Q: What is the target?

A: Sm protein F from saccharomyceta, a fungal subunit of the Sm ring that assembles on spliceosomal RNAs.

Q: Here is its sequence: MSSFQPINPKPFLKTLIGKQVIVRLKWNKTEYKGTLISIDNYMNLQLDKTSEVIYEDGEKKEEVIGEIFIRCNNVLFIREDKEVQNGSDSGEADVKMEDGN

The starting binder is an antibody Fv: VH: DVQLQQSGAELVRPGASVKLSCKASGYTDTGYSVHWVKQTPVHGLEWIGAIIVYTGVEAYSQKFKGKATKTADKSSSTAYMELRSLTSEDSAVYYCTISKRLIGPLEYWGQGTLVTVSS VL: DIVMTQSPKSMSMSVGERVTLSCKASENVGNKLSWYQQKPEQSPKLLIYGASTRFTGVPDRFTGSGSATDFTLTLSSVQAEDLADYYCGQNANGQITFGAGTKLELK

Here is the predicted structure of the unmutated complex.
Amino acid sequence: MSSFQPINPKPFLKTLIGKQVIVRLKWNKTEYKGTLISIDNYMNLQLDKTSEVIYEDGEKKEEVIGEIFIRCNNVLFIREDKEVQNGSDSGEADVKMEDGN
Amino acid sequence: DVQLQQSGAELVRPGASVKLSCKASGYTDTGYSVHWVKQTPVHGLEWIGAIIVYTGVEAYSQKFKGKATKTADKSSSTAYMELRSLTSEDSAVYYCTISKRLIGPLEYWGQGTLVTVSS
Amino acid sequence: DIVMTQSPKSMSMSVGERVTLSCKASENVGNKLSWYQQKPEQSPKLLIYGASTRFTGVPDRFTGSGSATDFTLTLSSVQAEDLADYYCGQNANGQITFGAGTKLELK
């Protein structure tokens, strides 16, 4: 029998500061891969050295875009990008962002 | 066809704020970004930042962080930029312009909005 | 910030002459370089992106070349309608910066 408790996302997000993360948006398949620099009081995300990952005609396109700001209400999930550190995909669990509704 | 319609000229006092708008039409894709560019005779063209209207993802210039705040209303396909604590150095023509990605070539430009800050 | 340096600041030309404009980046920008034309009293218009790709509707007398730090816009035969300010702009690494422009005038 498994027991699951919702994680308060703000303390967990703070553990990700300084780490490589992948942020997935709610509205499409767009992902942002970069270093989580900070979070604000509304859990908005500041990333740096960021790549924008999109899909065009089924093909993955990735482009370096630098420093960006992502409002939390647009985030589907955020996770640590262990592949950058290890050179492989670790399959770490995703952290679902709360919508505030 | 793609069109960008910007709000009209502004004459404002130092210390005030102004909110500029840029309505985009002719788009079928939600991935486009609206950029803001300042033009003065002294400094030429200066990039302020960008916002994807439908997702709210932003890029910004460090120089204008704190001066300019970008917002968007996806239901009206309108981007906004608010300039705060205005000084004479903020007097300029401000353009909105569009790129296919958050950062990329600036493909289509609005007509520009003249902001004049005078005492 | 990546500084874009354009030369010359201005030049006077006769219709039909070949014109070469220079744009140099302070850092390697790959091919993330665009050229813009601004006629008097008008907004900028995109001419070239990706260093060498013409945007829709741009006449083939406009040719972009270069990579990394050194870029060139060439007009093979200047027309009266080409009298404008020309700006380069880079979009590498999440920032956009422009050169100071080159003014092209008719003799």
């Amino acid at each position: 029998m498994s027991s699951f408790q919702p994680i308060n996302p703000k303390p967990f997000l703070k553990t990700l500061i300084g780490k490589q993360v992948i942020v997935r948006l709610k509205w499409n398949k767009t992902e942002y891969k970069g270093t989580l620099i900070s979070i604000d009081n509304y859990m908005n995300l500041q990333l740096d050295k960021t790549s924008e990952v999109i899909y065009e005609d089924g093909e993955k396109k990735e482009e370096v875009i630098g420093e960006i700001f992502i409002r939390c209400n647009n985030v589907l999930f955020i996770r640590e990008d262990k592949e950058v550190q290890n050179g492989s995909d670790s399959g770490e669990a995703d952290v679902k962002m709360e919508d505030g509704n | 066809d793609v069109q960008l319609q910007q709000s009209g000229a502004e004459l404002v006092r130092p210390g005030a704020s102004v909110k500029l708008s840029c309505k985009a039409s002719g788009y079928t894709d939600t991935g486009y970004s609206v950029h803001w560019v300042k033009q003065t005779p002294v400094h030429g063209l200066e990039w302020i930042g960008a916002i994807i209207v439908y997702t709210g993802v932003e890029a910004y210039s460090q120089k204008f962080k704190g001066k300019a705040t970008k917002t968007a209303d996806k239901s009206s396909s309108t981007a906004y930029m608010e300039l705060r604590s205005l000084t004479s150095e903020d007097s300029a023509v401000y353009y909105c312009t569009i790129s296919k990605r958050l950062i990329g070539p600036l493909e289509y430009w609005g007509q520009g909005t003249l902001v004049t800050v005078s005492s | 910030d990546i500084v874009m340096t354009q030369s010359p600041k201005s030049m006077s030309m006769s219709v039909g002459e070949r014109v070469t404009l220079s744009c140099k980046a302070s850092e390697n920008v790959g091919n993330k370089l665009s050229w813009y034309q601004q006629k008097p009293e008008q907004s900028p218009k995109l001419l070239i992106y990706g260093a060498s790709t013409r945007f829709t509707g741009v006449p083939d007398r406009f040719t972009g070349s270069g990579s990394a730090t050194d870029f060139t816009l060439t007009l093979s035969s200047v027309q009266a309608e080409d009298l404008a300010d020309y700006y380069c702009g880079q979009n590498a690494n999440g920032q956009i910066t422009f050169g100071a422009g080159t003014k092209l005038e008719l003799k």

Where is the site?

A: Mostly on the target's strands, around Glu63, Ile65 and the stretch from Ile68 to Arg71. Numbering runs sequentially along each chain; binder residues are marked VH or VL, and unmarked ones are the target's. All structures and outcomes here are computed, with no experimental confirmation.

Q: The first candidate has tyrosine in place of VH Asp29, which has no stable contact, and tryptophan in place of VH Glu58, which lies against Phe69, pairs with its backbone and salt-bridges Arg71. Does that give better affinity than the start has?

A: Yes, better predicted affinity, so this becomes the template, the design that further changes build on. VH Trp58 keeps the backbone bond and packs against Asn44, Phe69, Ile70 and Arg71, while VH Tyr29 only grazes Ile54 and Tyr55. VH Lys100 gains a salt bridge to Glu56, and VH Tyr60 lets go of Gln46 and Glu67. The broad indole ring may help, but this pair cannot separate the credit.

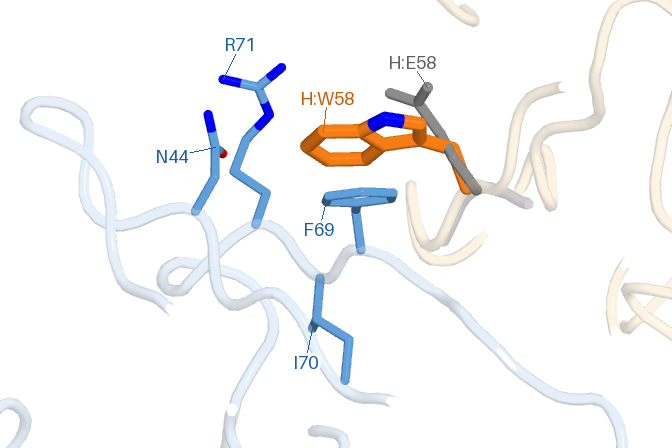
Tryptophan (orange) in place of VH Glu58 (gray), with target Asn44, Phe69, Ile70 and Arg71 (blue). Dashes in these pictures mark polar contacts in a single prediction; a bond that most other predictions lack is treated as absent in the text.

Q: VH Gly31 makes no lasting contact. Is aspartate in its place a gain-of-affinity change?

A: No, predicted affinity is essentially unchanged, and the template stays. The aspartate hydrogen-bonds to Asn28, but VH Lys100 loses its bridge to Glu56, perhaps cancelling the benefit.

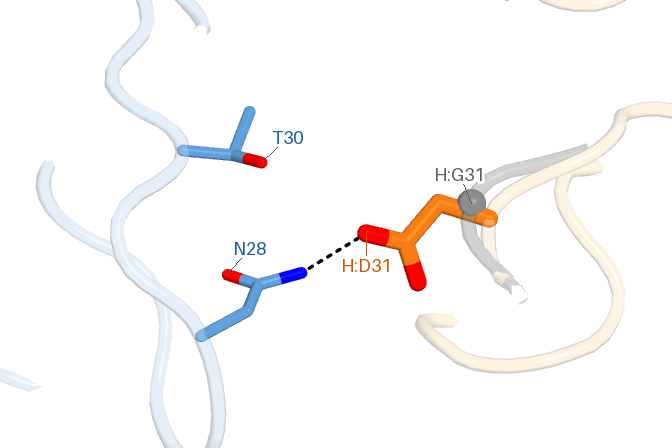
Aspartate in place of VH Gly31, with target Asn28 and Thr30.

Q: VH Trp58 covers Asn44 and Phe69 through Arg71. Any binding penalty from glutamate in its place?

A: Yes, a predicted penalty. The backbone bond and packing with Phe69 survive, but the wider coverage goes, as does the VH Lys100 bridge. This reversal isolates the tryptophan's value, which probably comes from its large packing surface.

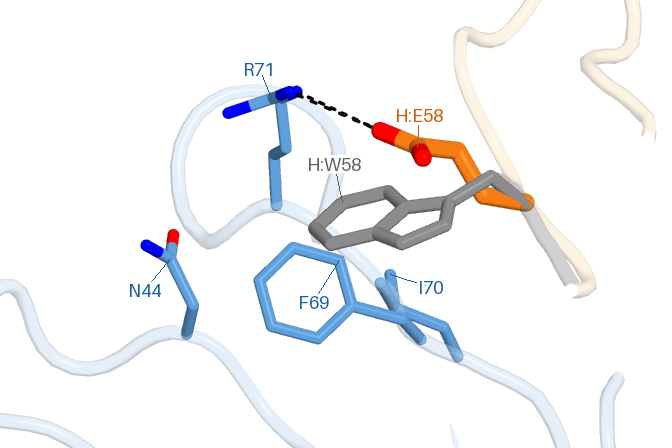
Glutamate in place of VH Trp58, with target Asn44, Phe69, Ile70 and Arg71.

Q: VL Gly94 shares a backbone hydrogen bond with Ile65. Does phenylalanine in its place give better affinity than the template has?

A: No, poorer modelled affinity. The phenylalanine rests on Gly66, and the bond to Ile65 disappears. Its bulk may push the backbones apart.

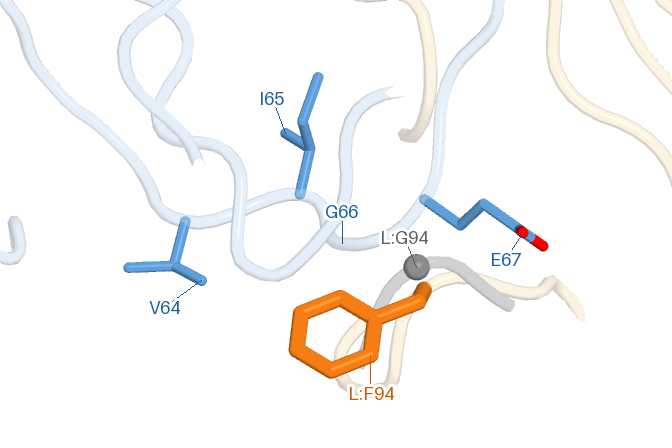
Phenylalanine in place of VL Gly94, with target Ile65 and Gly66.

Q: VH Arg101 salt-bridges Glu52 and Glu63, hydrogen-bonds to the Glu52 and Lys61 backbones, and leans on Ile54 and Glu63. Does histidine in its place gain affinity?

A: No, it reduces predicted affinity. Histidine manages only a hydrogen bond to Glu52, and the VH Lys100 bridge is lost. Shorter and mostly neutral, it seems a poor match for this acidic patch.

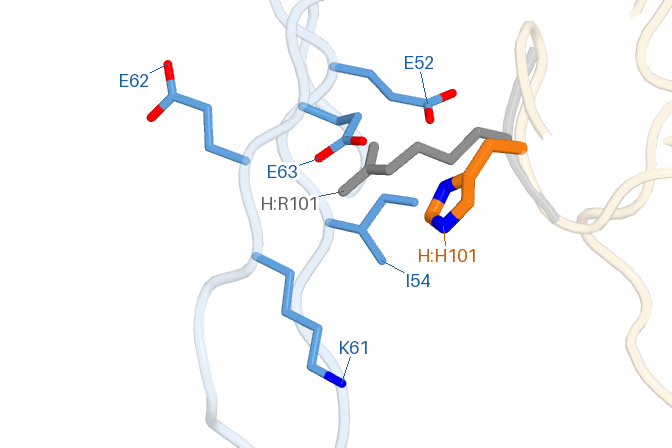
Histidine in place of VH Arg101, with target Glu52, Ile54, Lys61 and Glu63.

Q: Any binding penalty from aspartate in place of VH Gly56, which just brushes Phe69 and Asn74?

A: None; it's a predicted bonus, and it joins the template. The aspartate only skims Phe69, Arg71 and Asn74, so direct contacts explain little. Attraction to the positive Arg71 is plausible.

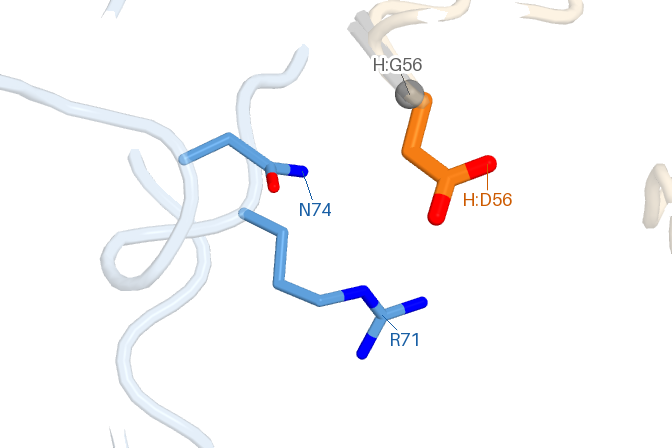
Aspartate in place of VH Gly56, with target Arg71 and Asn74.

Q: VH Trp58 now rests on Asn44 and Phe69, still with its backbone bond. Does glutamine in its place give better affinity?

A: No, far poorer computed affinity. The backbone bond holds, but that packing vanishes. VH Asp56 gains packing and a salt bridge with Arg71, apparently too little to make up for the ring.

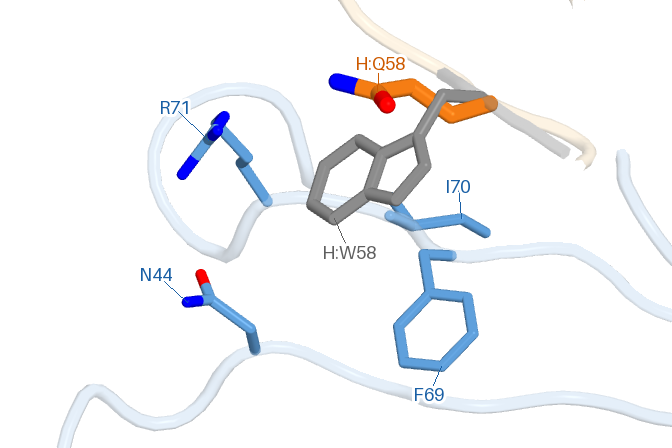
Glutamine in place of VH Trp58, with target Asn44, Phe69 and Arg71.

Q: Take aspartate in place of VH Tyr54, which grazes Trp27, together with glutamine in place of VH Trp58, the partner of Asn44 and Phe69. Does this candidate gain affinity?

A: No, predicted affinity falls sharply. VH Asp54 still hardly reaches Trp27, and VH Gln58 keeps only the backbone bond, while VH Asp56 again engages Arg71. Since glutamine alone also fares far worse, the missing tryptophan is the likely cause.

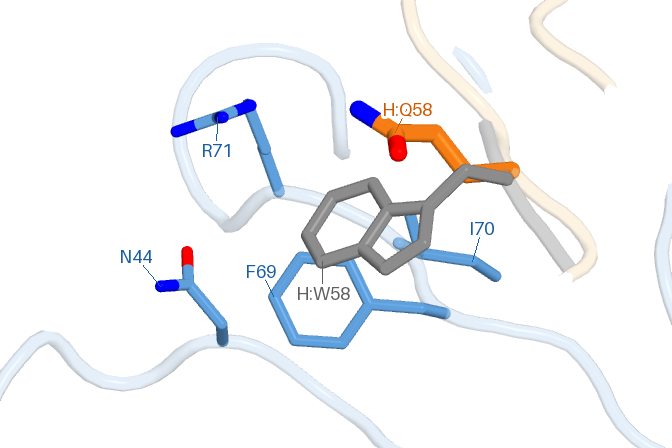
Glutamine in place of VH Trp58, with target Asn44, Phe69, Ile70 and Arg71.

Q: Any binding penalty from valine in place of VL Gly94, the backbone partner of Ile65?

A: None; it's a modelled bonus, and it is carried forward. Valine preserves the backbone bond and adds packing against Ile65 and Gly66, though VH Leu102 loses touch with Ile65. Unlike phenylalanine, it seems compact enough to add nonpolar surface without disturbing the pairing.

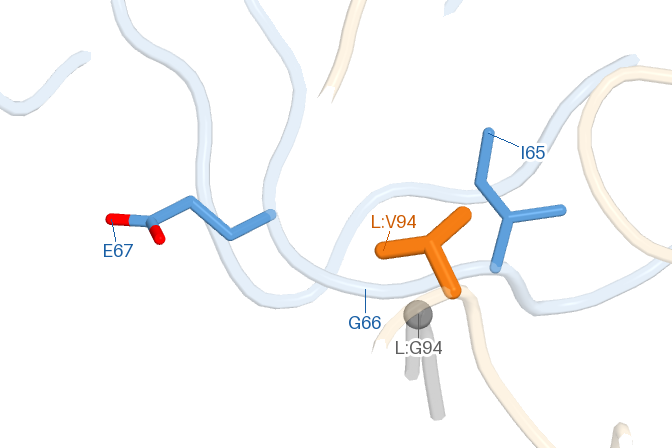
Valine in place of VL Gly94, with target Ile65, Gly66 and Glu67.

Q: VH Ile103 sits against Ile65. Does valine in its place give better affinity than the template has?

A: Yes, better predicted affinity, and the template takes it up. Valine touches the same Ile65, so the contacts don't explain the gain. A smaller side chain might simply fit more easily.

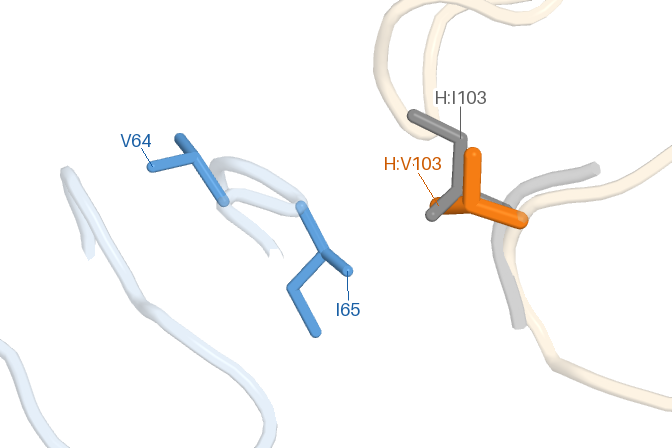
Valine in place of VH Ile103, with target Val64 and Ile65.

Q: VL Gln95 has no consistent target contact. Is valine in its place a gain-of-affinity change?

A: No, computed affinity is about level, so glutamine stays. Valine finds no partner either. Elsewhere, VH Val103 gains packing against Glu63 while VL Lys32 loses its salt bridge there, possibly an even trade.

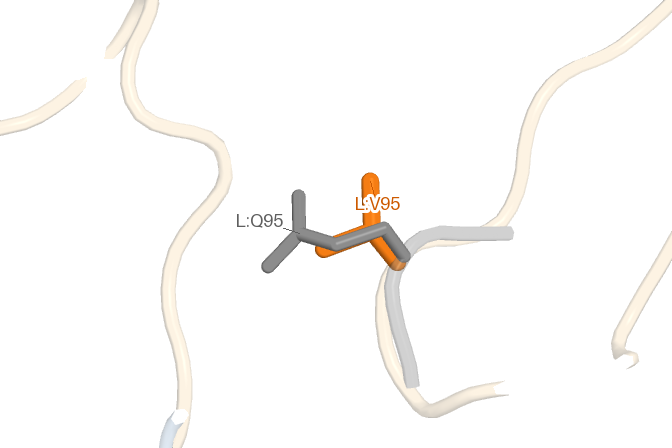
Valine in place of VL Gln95, with no target residue near enough to show.

Q: VH Arg101 currently touches Ile54 and bridges to Glu63, but sits near the similarly charged Lys61. Any binding penalty from glutamate in its place?

A: Yes, a predicted penalty. Glutamate holds no stable contact, and added packing of VL Val94 against Gly66 and Glu67 doesn't compensate. The target's nearby glutamates probably repel it more than Lys61 attracts it.

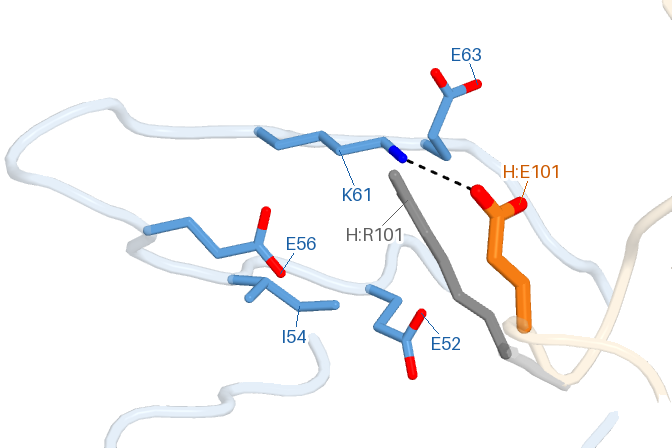
Glutamate in place of VH Arg101, with target Glu52, Ile54, Lys61 and Glu63.

Q: In this template VH Asp56 salt-bridges Arg71, and VH Trp58 lies against Asn44, Phe69 and Arg71. Do glycine in place of VH Asp56 and alanine in place of VH Trp58 give better affinity?

A: No, far poorer modelled affinity. Glycine only brushes Phe69, Arg71 and Asn74, and alanine retains just the backbone bond to Phe69. VH Lys65 gains a salt bridge to Glu67. The lost charge and lost ring probably both matter, in unknown shares.

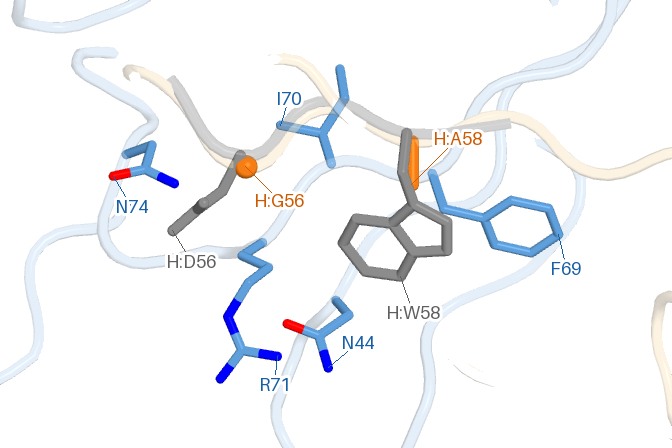
Glycine in place of VH Asp56 and alanine in place of VH Trp58, with target Asn44, Phe69 and Arg71.

Q: VH Val57 nestles against Tyr32, Ile68 and Ile70. Is leucine in its place a gain-of-affinity change?

A: No, it reduces predicted affinity. Leucine meets the same residues, so contacts alone give no reason. This hydrophobic spot may prefer valine's shorter, beta-branched shape, which also suits an extended backbone.

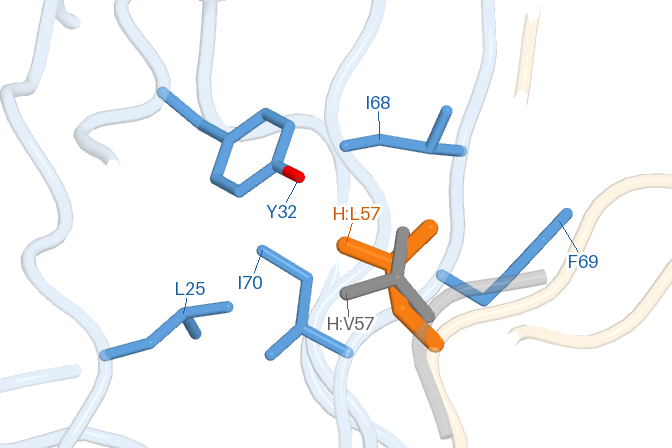
Leucine in place of VH Val57, with target Tyr32, Ile68 and Ile70.

Q: VH Thr55 touches Leu25 and has a backbone hydrogen bond to Asn74. Any binding penalty from tyrosine in its place, combined with asparagine in place of VH Asp56, the salt-bridge partner of Arg71?

A: Yes, a computed penalty. Tyrosine keeps threonine's contacts and adds packing and a hydrogen bond with Asn28. Asparagine lies against Arg71 and pairs with its backbone, but the salt bridge is gone. Losing the charge may outweigh those additions, though neither change is tested alone.

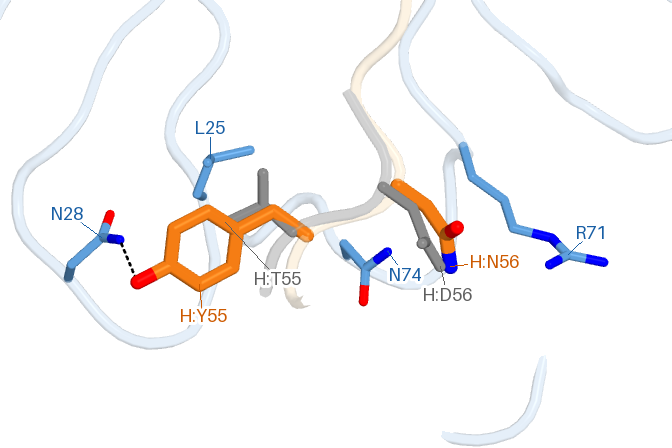
Tyrosine in place of VH Thr55 and asparagine in place of VH Asp56, with target Leu25, Asn28, Arg71 and Asn74.

Q: VH Tyr54 only skims Trp27. Does phenylalanine in its place give better affinity than the template has?

A: No, about equal predicted affinity, so tyrosine stays. Phenylalanine settles more fully against Trp27, which suggests that neither this contact nor the hydroxyl counts for much.

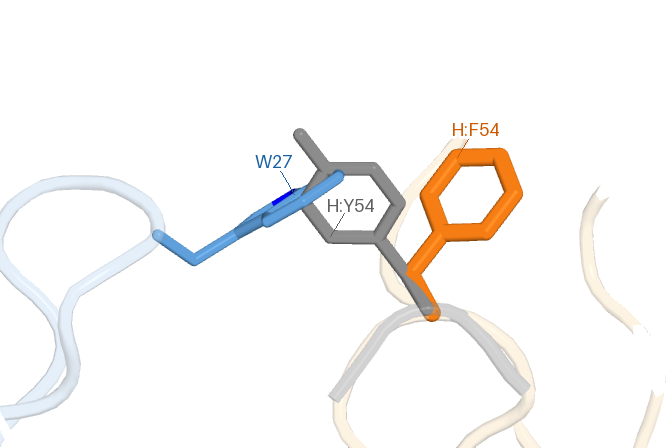
Phenylalanine in place of VH Tyr54, with target Trp27.

Q: Which design comes out best?

A: The template carrying VH Tyr29, VH Asp56, VH Trp58, VH Val103 and VL Val94. It is predicted to bind far better than the start, with a confidently modelled interface. Its sequence is: VH: DVQLQQSGAELVRPGASVKLSCKASGYTYTGYSVHWVKQTPVHGLEWIGAIIVYTDVWAYSQKFKGKATKTADKSSSTAYMELRSLTSEDSAVYYCTISKRLVGPLEYWGQGTLVTVSS VL: DIVMTQSPKSMSMSVGERVTLSCKASENVGNKLSWYQQKPEQSPKLLIYGASTRFTGVPDRFTGSGSATDFTLTLSSVQAEDLADYYCGQNANVQITFGAGTKLELK

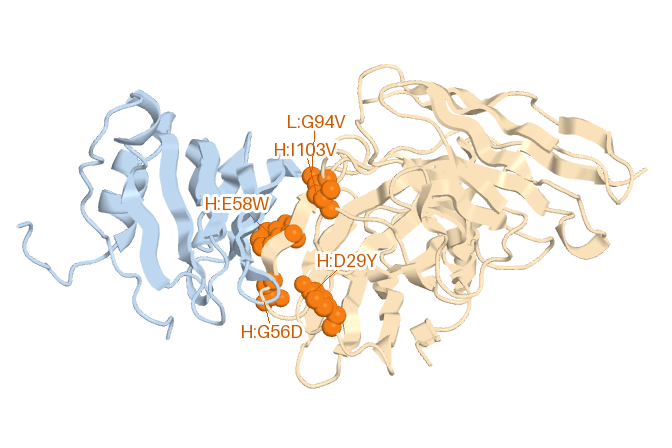
The final complex, with the target pale blue, the binder pale orange and the changed side chains as orange spheres.

Q: What does this target want from a binder?

A: The predictions favor backbone pairing supported by well-fitted side chains. In CDR-H2, that means a large aromatic, VH Trp58, over Asn44, Phe69 and Arg71; a compact hydrophobe, VH Val57, against Tyr32, Ile68 and Ile70; and a negative charge, VH Asp56, beside Arg71. Around Ile65 they favor the small branched side chains of VL Val94 and VH Val103, and near Glu63 the long, positive VH Arg101.

They disfavor giving up the tryptophan most of all, and also replacing that arginine with histidine or glutamate, putting leucine in place of VH Val57, or placing a bulky ring at VL position 94. Extra contacts with Trp27 or Asn28 bring no net predicted gain in these candidates.